# An antibody Fv on a TonB C-terminal domain, residue by residue

The target is a TonB C-terminal domain-containing protein from Hymenobacter.

Target sequence: MLPRFWQQTDTARRRESHQFYHFINSQLKYPGNTLRAGIDGILYVHLTIAATGAVSQAMIKRRELKAEGGEDSYAEKGYADLDAEVLRVARFLRFQPNGAATDTITIAYRFRMQ

Starting Fv, heavy chain (VH) and light chain (VL): VH: QVQLQHSGGGLEQPGGSLRISCAASGFTVSKVAMSWVRQAPGKGLQWVSTISKGRGETHYADSVRGRFTVSRDTSKNMVYLQMNSLRVEDTALYYCVKVLRYFLFWGQGTLVTVSS VL: DIQMTQSPATLSVSPGETVTLSCRASQSLEDDLAWYRHKAGQAPMILVSGAAMRVSGAPARFSGSGYGTEFTLTITSLQSEDFAVYYCLQNNDKQTTFGQGTKVEVK

All the structures and outcomes below are a prediction model's reading of the interface, not laboratory measurements. Residues are numbered sequentially along each chain.

## VL CDR-L2 against the target's N25 to P31

The first mutant carried three replacements: VH F103->Y, VL R54->M and VL S56->L. In the parent, VH F103 in CDR-H3 packed against target Y30, L35 and M113. VL R54 and S56, both in CDR-L2, each made a hydrogen bond from their own backbone to the backbone of Y30, and S56 also rested on P31. Predicted affinity decreased, and the parent was kept. The model could not place the new side chains with confidence, so the contacts do not say which replacement did the harm.

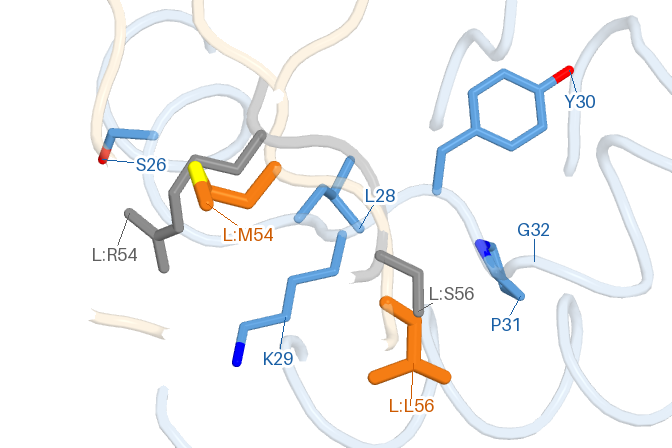
VL S56->L and R54->M near target S26, L28, K29, Y30, P31 and G32, with old side chains in gray, new ones in orange and target residues in blue. Each close-up shows one of several predicted models, with close polar atoms joined by dashes; the description keeps to bonds found in a majority of the models.

The next mutant combined VH G26->N, VL A52->S and VL R54->Y. G26, in CDR-H1, had no steady contact with the target. A52, in CDR-L2, just grazed target N25 and S26, while R54 held its backbone bond to Y30. The mutant came out behind in the prediction, and the parent stayed. Again the modelled placement was too uncertain to explain the result.

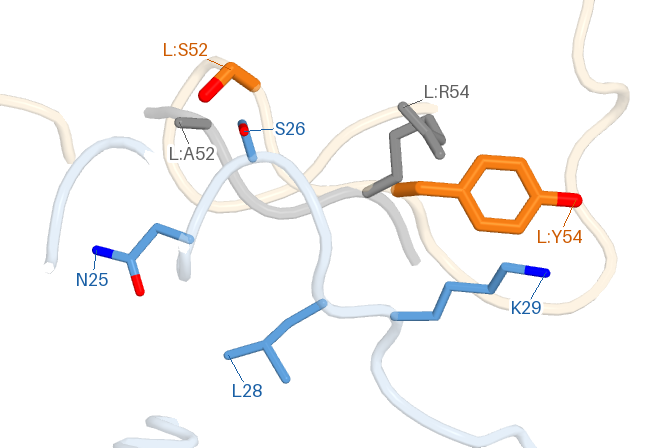
VL R54->Y and A52->S near target N25, S26, L28 and K29.

VL position 52 was then changed by itself, A52->V. The alanine's methyl group offered little more than a light touch on N25 and S26. Predicted affinity increased by a large margin, and V52 became part of the parent. Valine now packed firmly on both N25 and S26, probably because its larger nonpolar side chain covers more surface. Elsewhere, VL V55 gained packing on Y30, VH L100 gained packing on G69, and the VH R101 side chain gained a hydrogen bond to the backbone of R112. The salt bridge from VH K53 to E68 was lost, as was the packing of VL M53 on F111.

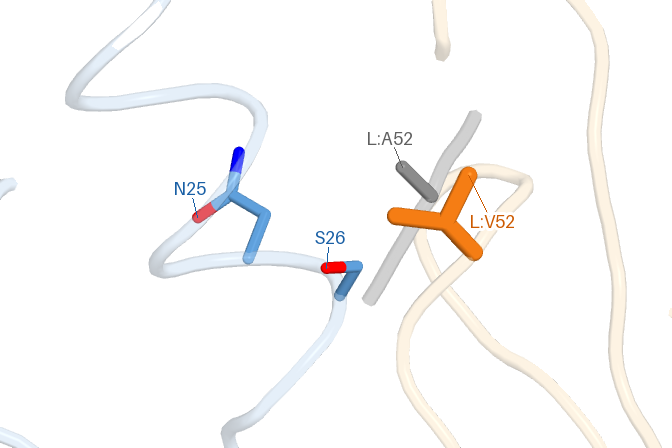
VL A52->V beside target N25 and S26.

## VH CDR-H3 and VL CDR-L2 together

Another mutant joined VH L100->I to VL R54->M and VL S56->T. In the parent, L100 packed on target G69 and M113, and the two light-chain residues kept their backbone bonds to Y30. The calculation strongly disfavored this set, and the parent was retained. I100 still packed on M113 but no longer on G69. M54 and T56 preserved the backbone bonds, and the T56 side chain even added a hydrogen bond to the Y30 backbone. The altered shape at position 100 may have contributed, but the visible losses look small for so large a drop.

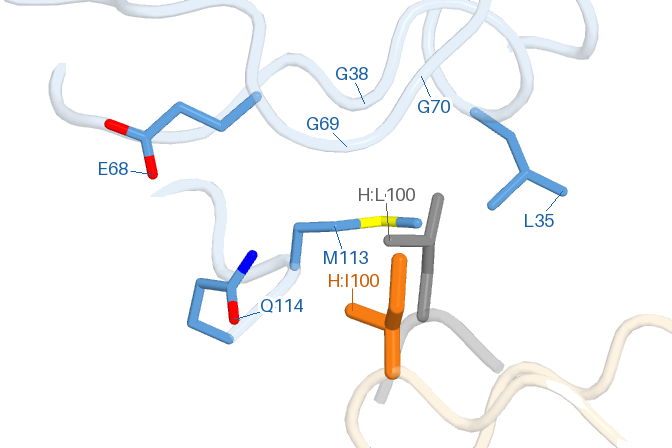
VH L100->I near target L35, G38, E68, G69, G70, M113 and Q114.

VH G26->R, VH F105->Y and VL S56->V came next. G26 now lightly touched target E71, F105 in CDR-H3 packed on L35, and S56 had its backbone bond to Y30 and its contact with P31. Predicted binding was sharply reduced, and the parent did not change. No trustworthy arrangement of the three new residues emerged, so their separate effects remain unknown.

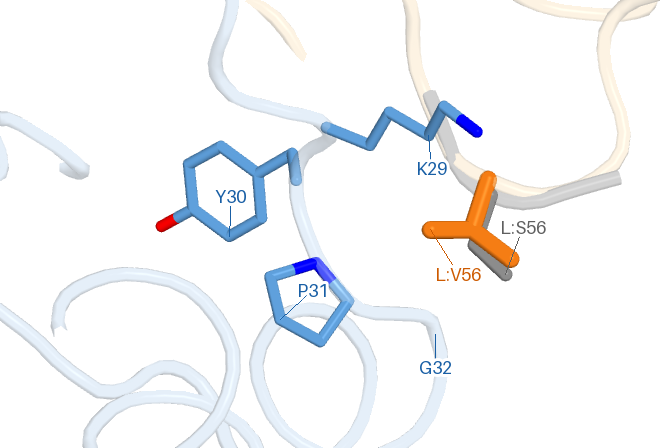
VL S56->V near target K29, Y30, P31 and G32.

## The tip of VH CDR-H3 near R112 and M113

VH R101 sat close to target R112, where two positive charges faced each other. Yet its side chain also bonded to the R112 backbone and packed on R112 and M113. The mutant here had one replacement, R101->G. Predicted affinity decreased, and R101 stayed in the parent. G101 merely grazed M113 and Q114, although the backbone of neighboring Y102 picked up a hydrogen bond to that of M113. VL M53 regained F111 but lost N25. One reading is that, with Y102 alongside, the arginine's lost contacts cost more than the relief of like charge returned.

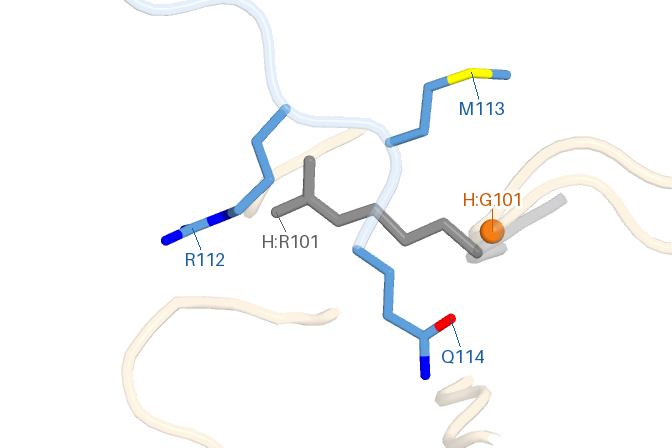
VH R101->G near target R112, M113 and Q114.

Deeper in the same loop, VH F103->L was tested with VL V52->I and VL R54->L. F103 packed on target Y30, L35 and M113, V52 covered N25 and S26, and R54 made its backbone bond to Y30. The mutant ranked lower in the prediction and was set aside. L103 reached L35 and R36 but gave up Y30 and M113, perhaps because leucine lacks the broad aromatic ring. I52 kept N25 but not S26, L54 kept the backbone bond, and V55 lost Y30. With three replacements together, the blame cannot be divided.

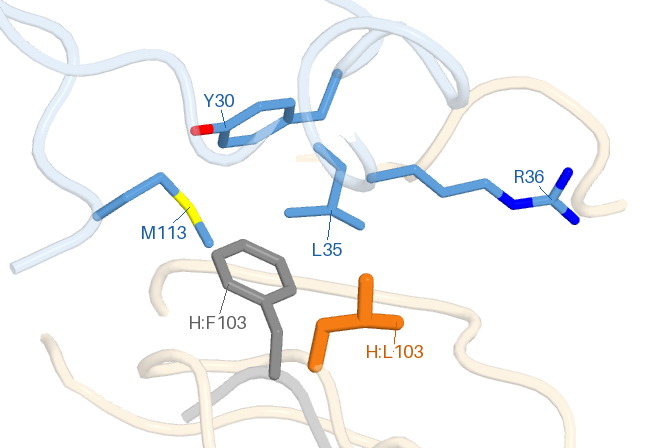
VH F103->L near target Y30, L35, R36 and M113.

R101->G returned in a mutant that also had VH Y102->L and VL N91->S. R101 had the contacts described above, while Y102 and N91, the latter in CDR-L3, had no steady ones. This time the mutant was favored by the calculation, and all three replacements entered the parent. The G101 backbone hydrogen-bonded to that of M113, L102 brushed M113, and M53 packed on F111 again. S91 still touched nothing steadily. Removing a positive charge near R112 may have helped, but R101->G alone had lowered the prediction, so any benefit seems to depend on one or both partners.

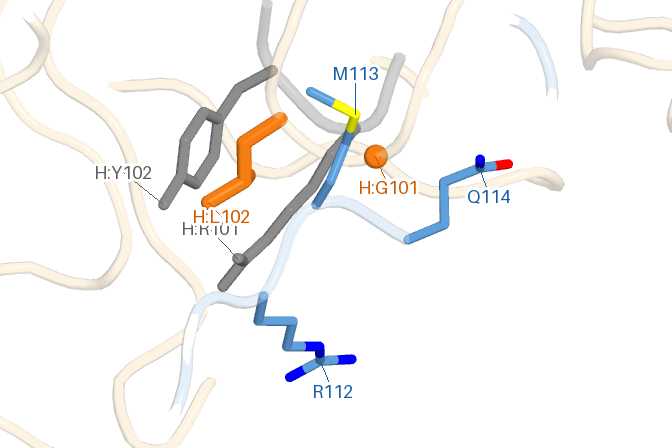
VH R101->G and Y102->L near target R112, M113 and Q114.

## Positions away from the contact surface

Three residues without steady target contacts were replaced next: VH V29->I in CDR-H1, VH S52->T in CDR-H2 and VL Q95->R in CDR-L3. Predicted binding was improved, and all three were carried forward. None of the new side chains gained a steady contact either. The interface therefore offers no explanation, and the credit belongs to the set.

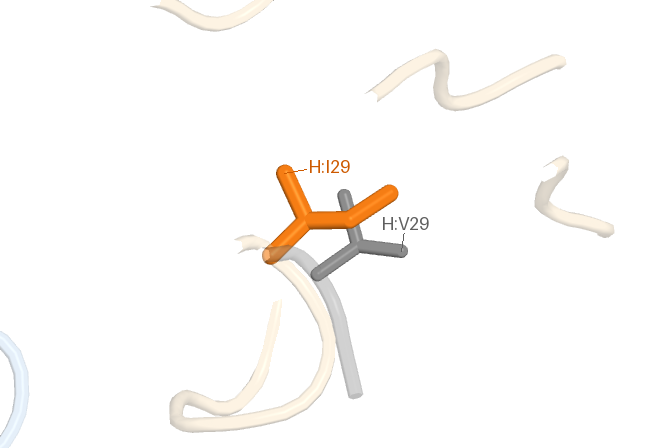
VH V29->I, with no target residue close enough to be drawn.

## VH L100 and VL M53 on the target's nonpolar surface

The following mutant had VH L100->Y, VL M53->L and VL R54->T. By now L100 packed on target G69, M113 and Q114. M53, in CDR-L2, spanned N25, L28, K29, Y30 and F111, and R54 kept its backbone bond to Y30. Predicted affinity fell heavily, leaving the parent in place. The model did not settle on a dependable position for the new residues. Tyrosine's bulk at 100 could be a problem, but this mutant cannot isolate it.

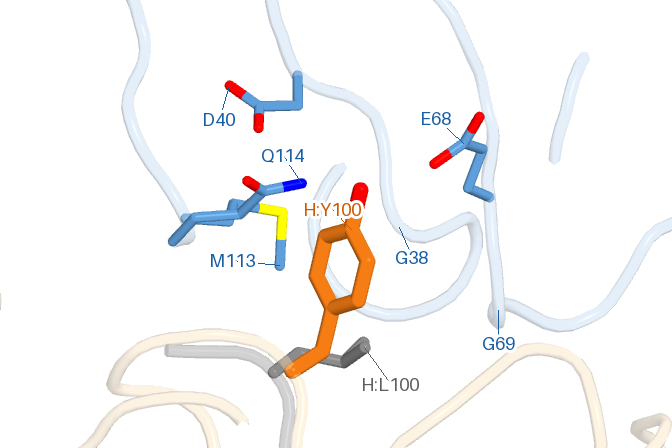
VH L100->Y near target G38, D40, E68, G69, M113 and Q114.

M53 was changed again, this time to glutamate, in a mutant with VH G26->T, VL M53->E and VL R54->G. G26 lightly touched target G70 and E71, while M53 and R54 had the contacts just described. The mutant came out far behind in the prediction, and the parent stood. T26 formed a hydrogen bond with E71 and packed on it, and G54 kept the backbone bond to Y30. E53, however, packed on L28 alone, and both VH F105 on L35 and VL V55 on Y30 lost their packing. A charged side chain is probably a poor match for a surface that includes L28, Y30 and F111.

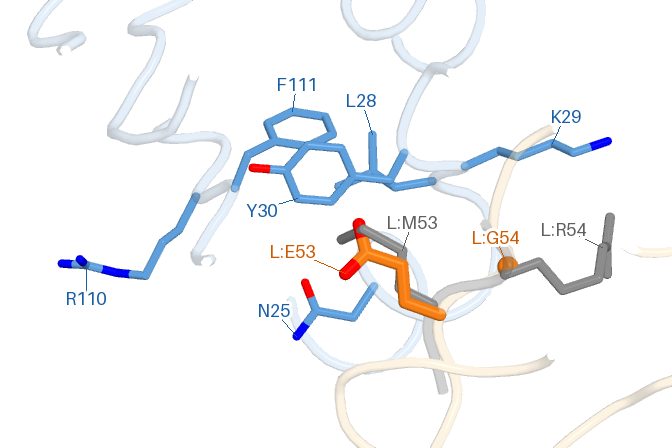
VL M53->E and R54->G near target N25, L28, K29, Y30, R110 and F111.

## VH 101 and VL 52 revisited

One mutant reversed three earlier changes: VH I29->V, VH G101->R and VL V52->A. I29 had no steady contact, G101 made its backbone bond to target M113, and V52 packed on N25 and S26. The calculation disfavored the mutant by a wide margin, and the parent was unchanged. R101 recovered its side-chain bond to the R112 backbone and packed on R112, M113 and Q114, again beside a like charge. A52 slipped back to grazing N25 and S26, and V55 lost Y30. The smaller side chain at 52 is a plausible part of the cause, though not a proven one.

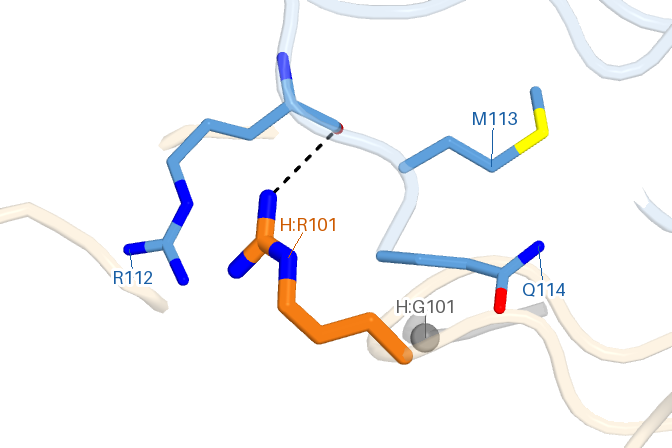
VH G101->R near target R112, M113 and Q114.

A related mutant paired VH G101->R and VL V52->A with VH L102->Y. G101 and V52 were as before, and L102 only brushed target M113. Predicted binding was reduced, so the parent remained. R101 packed on R112 and M113, kept the backbone bond to M113 and added a side-chain bond to the Q114 backbone. VH K53 also gained a hydrogen bond to Q114. Against this, A52 lost its firm packing, Y102 had no steady contact, L100 lost Q114 and M53 lost N25. The extra polar contacts evidently did not make up the difference in the model.

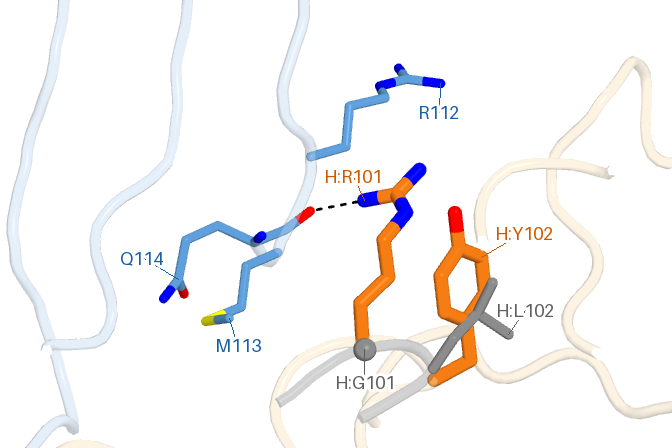
VH G101->R and L102->Y near target R112, M113 and Q114.

## VH CDR-H1 and the base of CDR-H3

VH F27->I, V32->R and F105->R were made together. In CDR-H1, F27 grazed target G69 and G70, and V32 packed on G69. In CDR-H3, F105 packed on L35. Predicted affinity dropped by a large amount, and none of the three was kept. I27 behaved like F27, while the R32 side chain added a bond to the E68 backbone and still packed on G69. R105 formed a salt bridge with E71 but came near the like-charged R36 and lost L35. L100 also lost G69 and Q114, and V55 lost Y30. Swapping a nonpolar contact for a charge near R36 may explain part of the drop.

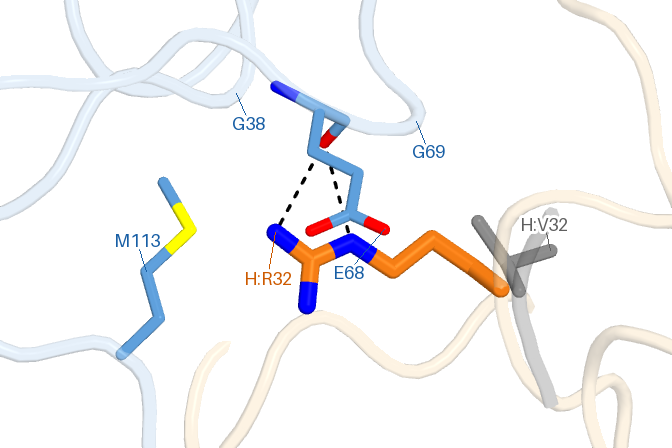
VH V32->R near target G38, E68, G69 and M113.

The next mutant contained VH G26->H, VH F103->Y and VL R54->K. G26 grazed target G70 and E71, F103 packed on Y30, L35 and M113, and R54 kept its backbone bond to Y30. It came out behind in the prediction, and the parent was retained. H26 packed on E71, while Y103 and K54 reproduced the old contacts. M53 lost K29 and V55 lost Y30. Tyrosine's added hydroxyl may sit less comfortably among largely nonpolar neighbors, but the contacts do not settle the matter.

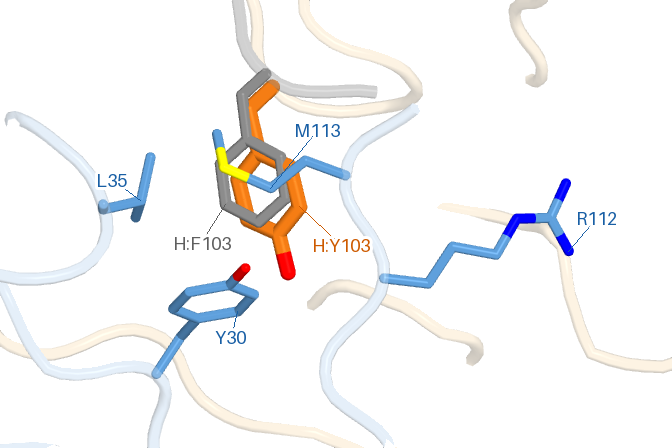
VH F103->Y near target Y30, L35, R112 and M113.

The overall best was therefore the parent that already carried VL V52, S91 and R95 with VH G101, L102, I29 and T52. Its predicted affinity is far better than that of the starting Fv.

Final Fv, VH and VL: VH: QVQLQHSGGGLEQPGGSLRISCAASGFTISKVAMSWVRQAPGKGLQWVSTITKGRGETHYADSVRGRFTVSRDTSKNMVYLQMNSLRVEDTALYYCVKVLGLFLFWGQGTLVTVSS VL: DIQMTQSPATLSVSPGETVTLSCRASQSLEDDLAWYRHKAGQAPMILVSGAVMRVSGAPARFSGSGYGTEFTLTITSLQSEDFAVYYCLQSNDKRTTFGQGTKVEVK

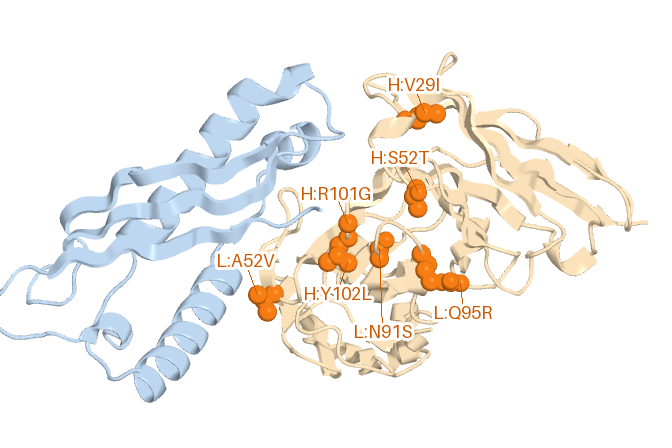
The whole final complex, with the target in pale blue, the binder in pale orange and the side chains that differ from the start as orange spheres.

## What this target wants from a binder

The predictions favor a compact nonpolar side chain at VL 52, against target N25 and S26. Valine over alanine is the clearest lesson, because that replacement was tested alone. Serine and isoleucine appeared there only in mutants that fell behind.

VL M53 suits the stretch from N25 to Y30 plus F111, and the predictions advise against a charge there. VH L100, F103 and F105 supply nonpolar packing on G69, Y30, L35 and M113. Every mutant that altered one of them lost ground, though always with other changes present.

At VL 54 and 56, backbone bonds to Y30 matter more visibly than side chains. The bond at 54 survived in every mutant that could be modelled confidently, yet no replacement at either position was in a favored set.

Near R112, another positive charge is best treated with caution. Glycine at VH 101 was favored only alongside VH L102 and VL S91. The final model also shows VL D31 and D32 forming salt bridges with R112, which suggests that negative charge suits this spot. Finally, new polar contacts at the rim, such as those to E71, did not rescue any mutant that disturbed the nonpolar core.